# Substitutions at the interface of a nanobody with a helix-turn-helix protein

The starting design was a nanobody modelled against a bacterial helix-turn-helix domain-containing protein.

Target sequence: MTEAEVTTRARTDRDARPMSRKHLGDFHRVSLTPNEVRAIRRQSGLSQAAFAARYGLNARTLQDWEQGRAQPDGPARAYLLVILREPRAVERALAAKG

Starting nanobody: QVQLVETGGGLVQAGGSLRLSCATSGFTGRVILIGWYRQAPGKERELVASIFLGRYIRYADSVKGRFTISRDNAKNTISLEMNSLKPDDTAVYYCNIDISSGPYGNNWGQGTQVTVSS

Predicted complex (target, then binder):
Amino acid sequence: MTEAEVTTRARTDRDARPMSRKHLGDFHRVSLTPNEVRAIRRQSGLSQAAFAARYGLNARTLQDWEQGRAQPDGPARAYLLVILREPRAVERALAAKG
Amino acid sequence: QVQLVETGGGLVQAGGSLRLSCATSGFTGRVILIGWYRQAPGKERELVASIFLGRYIRYADSVKGRFTISRDNAKNTISLEMNSLKPDDTAVYYCNIDISSGPYGNNWGQGTQVTVSS
Repeated sequence: MTEAEVTTRARTDRDARPMSRKHLGDFHRVSLTPNEVRAIRRQSGLSQAAFAARYGLNARTLQDWEQGRAQPDGPARAYLLVILREPRAVERALAAKG
Repeated sequence: QVQLVETGGGLVQAGGSLRLSCATSGFTGRVILIGWYRQAPGKERELVASIFLGRYIRYADSVKGRFTISRDNAKNTISLEMNSLKPDDTAVYYCNIDISSGPYGNNWGQGTQVTVSS
């Protein structure tokens, strides 16, 4: 009888898996910081009020994001990234008659 | 204290190529946004290309497929490869950055002139 049945568990190399920077990076990638939201807006050249009006956002909400009083949630973050990458497509979609 | 020095501009015939460089210095913190902008006489400055968070790349519609933005973090250099140049690309080209811990995007260098003859 082997008293060292631990030998089978010794194959584990869970210590070889480092604390992943991926886990820390994923947390940052899920949200936008105040300065990141501001950079997206400033790239457009628009004031907070004009940016909010252009893209159908609440100006007070945008102000809160840029000041760190609130964070964009998942859908809002995705929308800001779409604005960043395809501002003309967003503008065309929002200008469609409906 | 962000310093931006644009180089690589010049006179080139339509269909030609240029590569612009931007040396960046005088800042600490994470780079959020880098970009190339241009301003033609009598027009407003416009975005040409940008990289957000080192990942999300955007090009103006007028330059898609012809221009490529890149960054070399080790050398603090931002580049713009411009191919298939057209007379409408004639402008002064500027680079800019936004950073996590300092003043954002308010400093502009002198730029570099690109002139495309027909």

The nanobody lay across a helical surface, with Phe52 in CDR2 set among target Leu32, Glu36, Ile40, Leu81 and Leu84. CDR1 met target Asn35, Glu36, Ala39 and Gln43, while CDR3 reached target Asn35, Ala39 and Arg42.

All structures and outcomes here, however plausible, were computed rather than measured. Numbering is sequential along each chain, not by an antibody scheme, and residues belong to the nanobody unless marked as the target's. Each mutant was made from the running best, initially the starting design.

1. Ser50Leu/Phe52Val was predicted to underperform the running best by a wide margin. Ser50 had hydrogen-bonded to target Gln43, and Phe52 had covered a largely hydrophobic patch. The mutant could not be placed reliably, but leucine lacks the hydroxyl and valine offers less surface, so either may have contributed.

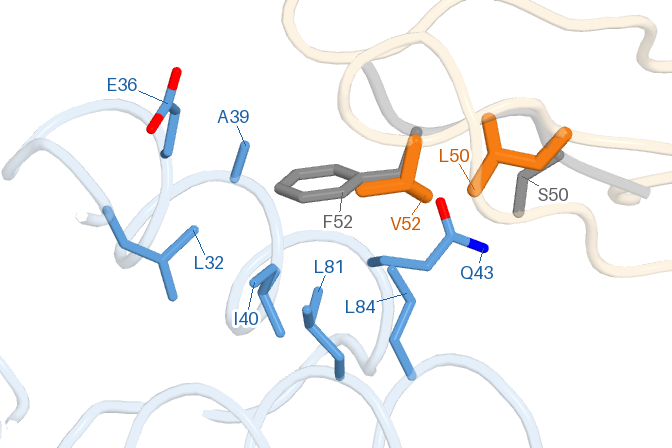
Ser50Leu/Phe52Val beside target Ile40, Gln43 and Leu84, with old side chains gray, new ones orange and target residues blue. Here and below, any dashes link polar atoms that lie close in one sampled model; the text goes by what most predictions agree on, which may be fewer bonds.

2. Leu53Pro/Tyr56Arg was expected to come out far behind the running best. Leu53 had rested on target Glu36, and Tyr56 on target Leu81 and Arg85. No dependable complex emerged; proline may have distorted CDR2, or the new arginine may have repelled target Arg85.

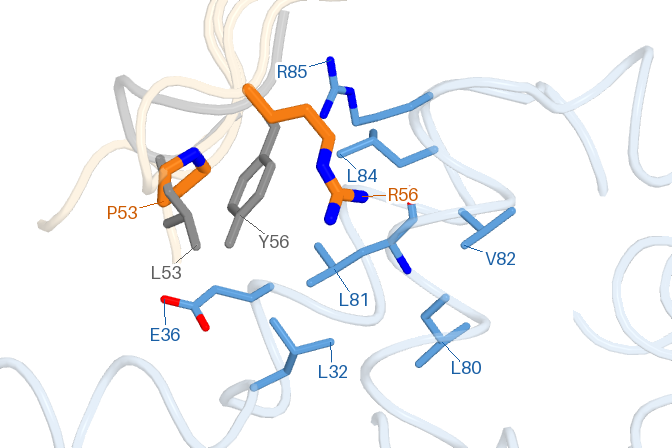
Leu53Pro/Tyr56Arg overlaid on the earlier pose, with target Glu36, Leu81 and Arg85.

3. Leu33Tyr/Asn106Ser made the modelled binder stick much less tightly. Leu33 had lain against target Ala39 and Gln43, whereas Asn106 only grazed target Arg42. This pointed tentatively to position 33, although the mutant's own contacts were uncertain.

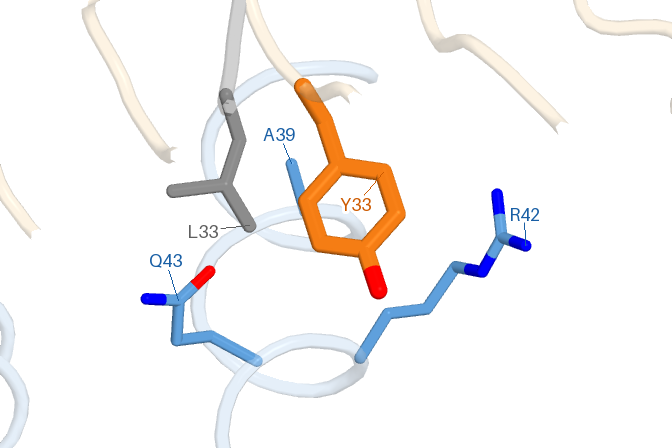
Leu33Tyr with target Ala39, Arg42 and Gln43.

4. With Ile32Lys/Arg55Glu, the predicted interaction was severely undermined. Ile32 had packed against target Asn35 and Glu36, while Arg55 had no lasting contact. Lysine might seem a natural partner for that glutamate, yet no credible binding arrangement was found.

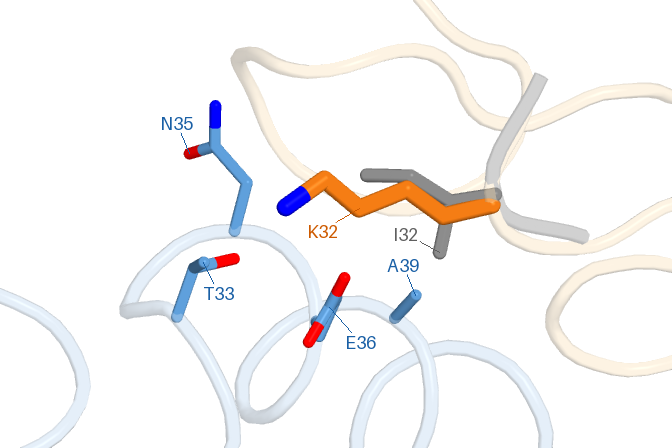
Ile32Lys overlaid on the earlier pose, with target Asn35 and Glu36.

5. With Leu53Val/Tyr104Lys, the binder was predicted to hold the target far less firmly. Its position was unresolved. Valine shortened a side chain that had met target Glu36, and lysine brought a possibly repulsive charge where Tyr104 had leaned on target Arg42.

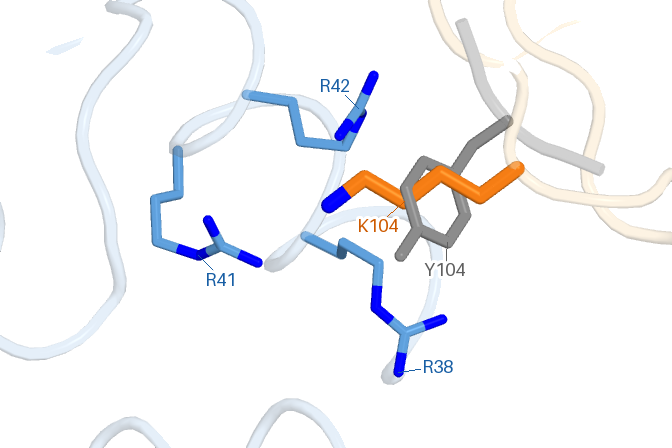
Tyr104Lys overlaid on the earlier pose, with target Arg38 and Arg42.

6. With Ile32Lys/Phe52Met introduced, computed affinity fell sharply. Both original residues had touched target Glu36, and their replacements could not be located with confidence. A second loss involving Lys32 suggested that nonpolar packing mattered there, though that substitution was never tested alone.

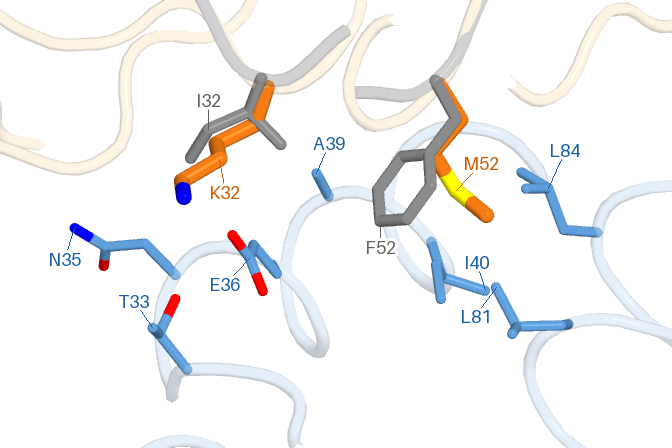
Ile32Lys/Phe52Met overlaid on the earlier pose, with target Asn35, Glu36 and Ile40.

7. Val31Ile/Leu33Phe outperformed the running best in the prediction and was carried forward. Position 31 made no stable contact before or after. Phe33 kept the packing on target Ala39 and Gln43 and added target Arg42, making its broad ring the likelier contributor. The nanobody shifted, and in its framework Tyr37 gained a hydrogen bond to target Arg42 while Leu47 reached target Gly45. Phe52 left target Leu32, Glu36 and Leu81 and picked up target Ala39.

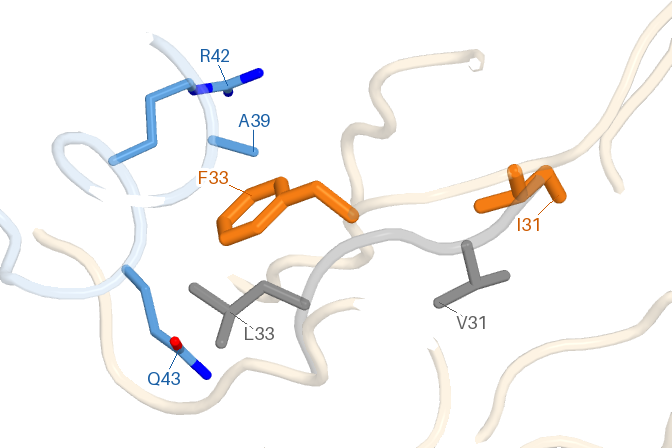
Val31Ile/Leu33Phe with target Ala39, Arg42 and Gln43.

8. Ile51Phe/Tyr56Asn was expected to come out behind the running best. Position 51 only brushed target Gln43 in either form. In a shifted pose, Asn56 hydrogen-bonded to the backbone of target Leu84 but lost the tyrosine's packing and hydrogen bond with target Arg85, perhaps for lack of reach.

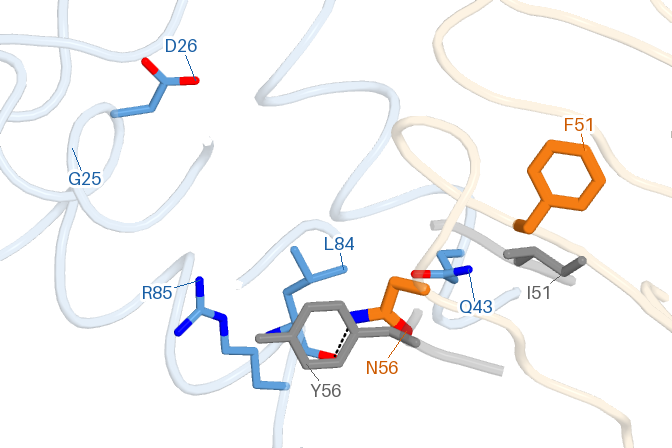
Ile51Phe/Tyr56Asn with target Gln43, Leu84 and Arg85.

9. Ile97Asp/Tyr104Ile was predicted to make the binder stick far less tightly. Ile97 had skimmed target Arg42, and Tyr104 by then lay against target Arg38. No trustworthy pose remained to explain the loss, although a charge replacing hydrophobic Ile97 might have unsettled the base of CDR3.

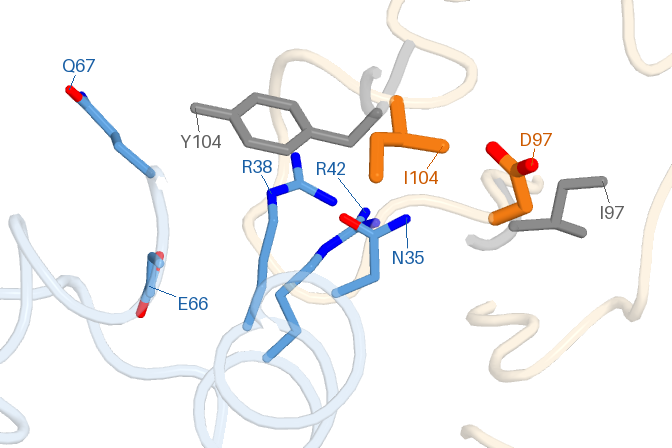
Ile97Asp/Tyr104Ile overlaid on the earlier pose, with target Arg38 and Arg42.

10. Phe33Pro/Arg58Lys greatly undermined the modelled interaction, leaving no well-defined complex. Proline removed the ring covering target Ala39, Arg42 and Gln43. Arg58 had packed against target Gln43 and hydrogen-bonded to the backbone of target Leu84, a role that lysine, despite its matching charge, may have filled poorly.

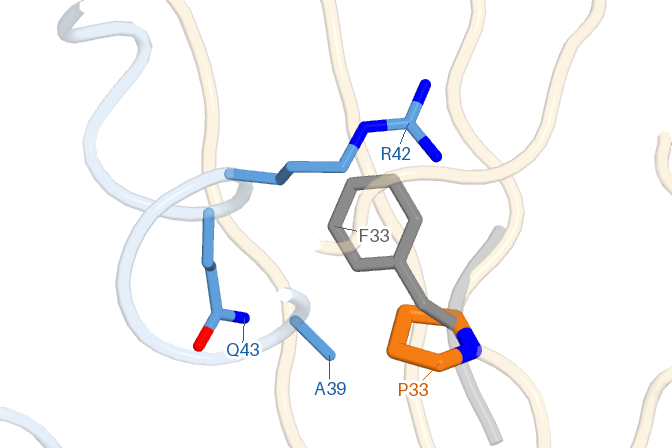
Phe33Pro overlaid on the earlier pose, with target Ala39, Arg42 and Gln43.

11. With Phe33Tyr/Tyr104Phe, the modelled binder held the target much less firmly. Tyr33 retained only target Gln43, while Phe104 spread from target Arg38 onto target Asn35, Ala39 and Arg42. The pose moved, restoring Phe52's earlier contacts but breaking the hydrogen bonds from Tyr37 to target Arg42 and from Tyr56 to target Gln43. Together with mutant 3, this suggested that a hydroxyl was poorly accommodated at position 33.

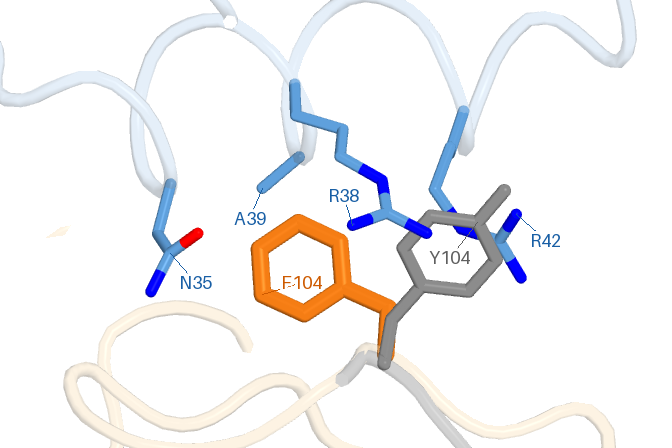
Tyr104Phe with target Asn35, Arg38, Ala39 and Arg42, the old binder overlaid on the new pose.

12. With Tyr104Gly/Gly105Ser introduced, predicted affinity rose, giving a new running best. Gly104 gave up the ring's packing and only grazed target Asn35 and Arg38, and Tyr56 lost its hydrogen bond to target Arg85. Ser105, however, formed a backbone hydrogen bond to target Arg38, which Gly105 had scarcely reached. The pair may have let the CDR3 main chain approach the helix more favorably.

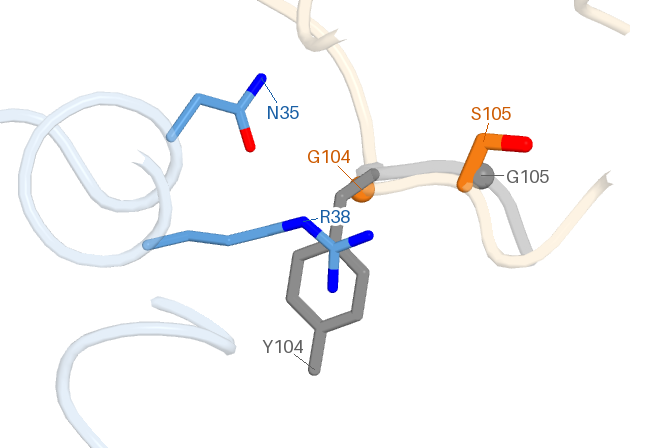
Tyr104Gly/Gly105Ser with target Asn35 and Arg38, the old binder overlaid on the new pose.

13. Phe52Thr/Ile99Thr was computed to outperform the running best and replaced it. Thr52 lost target Ile40 but kept target Ala39, Gln43 and Leu84, adding a hydrogen bond to the glutamine. Position 99 retained its backbone bond to target Asn35. As the pose shifted, Ile32 reached target Ala39, Leu53 met target Glu36 and Ser100 bonded to target Asn35, while Phe33, Ser50 and Tyr56 lost contacts with target Gln43. A smaller, polar residue at 52 plausibly allowed this resettling, though its effect was not isolated.

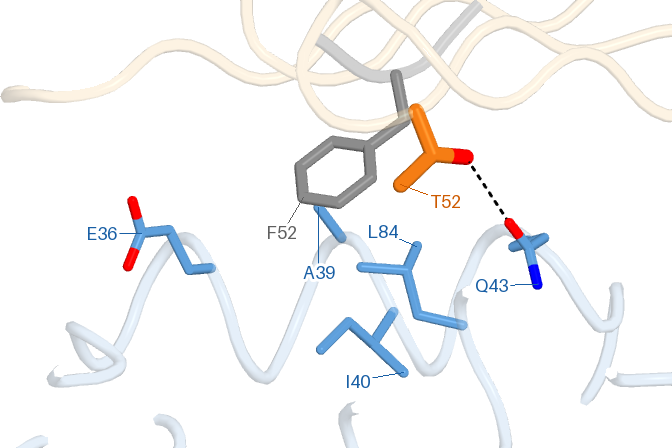
Phe52Thr with target Ala39, Ile40, Gln43 and Leu84.

14. Ser100Leu/Ser101Leu was expected to fall behind the running best. Leu100 kept the backbone bond to target Asn35 and added packing on target Glu36, while position 101 remained marginal. The contacts did not explain the decline, although two hydrophobic side chains may have suited this polar edge poorly.

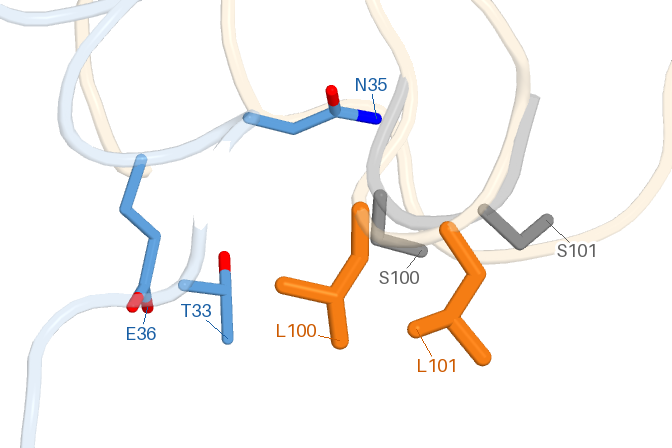
Ser100Leu/Ser101Leu with target Thr33, Asn35 and Glu36.

15. Thr99Ser/Ser105Pro left the modelled binder sticking about as before and was not retained. Ser99 preserved the backbone bond to target Asn35. Pro105 traded a backbone bond to target Arg38 for packing on target Arg38 and Arg42, and Ile97 gained a backbone bond to the latter. Asp98 lost its packing on both arginines and Ser100 its bond to target Asn35, so gains and losses apparently cancelled.

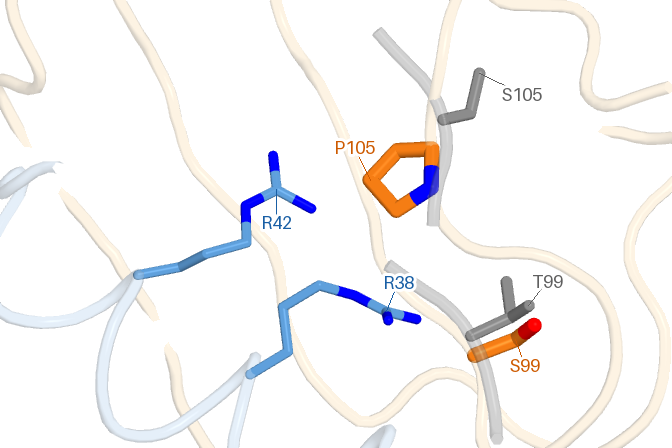
Thr99Ser/Ser105Pro with target Arg38 and Arg42.

16. With Leu53Pro/Ser105Gly, the predicted interaction was heavily undermined. In a shifted pose, Pro53 lost the leucine's packing on target Glu36 and Leu84, and Gly105 lost the backbone bond to target Arg38. Thr52, Asp98 and Ser100 also shed contacts, evidently outweighing the return of Phe33 and Tyr56 to target Gln43. As in mutant 2, proline may have misshaped CDR2.

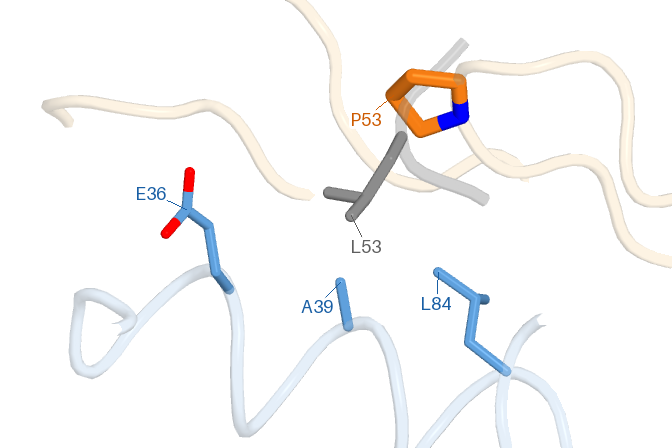
Leu53Pro with target Glu36, Ala39 and Leu84.

The best design overall was mutant 13, carrying Val31Ile/Leu33Phe/Phe52Thr/Ile99Thr/Tyr104Gly/Gly105Ser. It was predicted to bind far better than the starting design, through a confidently modelled interface.

Final nanobody: QVQLVETGGGLVQAGGSLRLSCATSGFTGRIIFIGWYRQAPGKERELVASITLGRYIRYADSVKGRFTISRDNAKNTISLEMNSLKPDDTAVYYCNIDTSSGPGSNNWGQGTQVTVSS

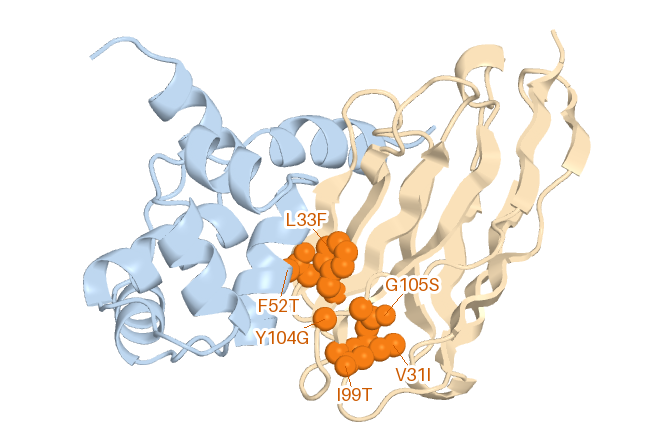
The final complex, with the target pale blue, the binder pale orange and side chains that differ from the start as orange spheres.

The predictions favored nonpolar packing around target Ala39, supplied by Ile32 and Phe33, and a small hydrogen-bonding residue at 52 facing target Gln43. Leu53 and aromatic Tyr56 covered target Leu84, with Leu47 and Arg58 against target Gln43. The target's basic patch was met by polar partners: Asp98 formed salt bridges with target Arg38 and Arg42, and Tyr37 and Asn96 hydrogen-bonded to the latter. Small CDR3 residues at 99, 100, 102 and 105 offered their backbones to target Asn35 and Arg38.

The predictions disfavored mutants with lysine at 32, tyrosine or proline at 33, proline at 53, replacements of Tyr56, or leucines at 100 and 101. Because substitutions came in pairs, each preference remained an inference, but together they favored close packing on the helix, flanked by a CDR3 of mostly small or polar residues.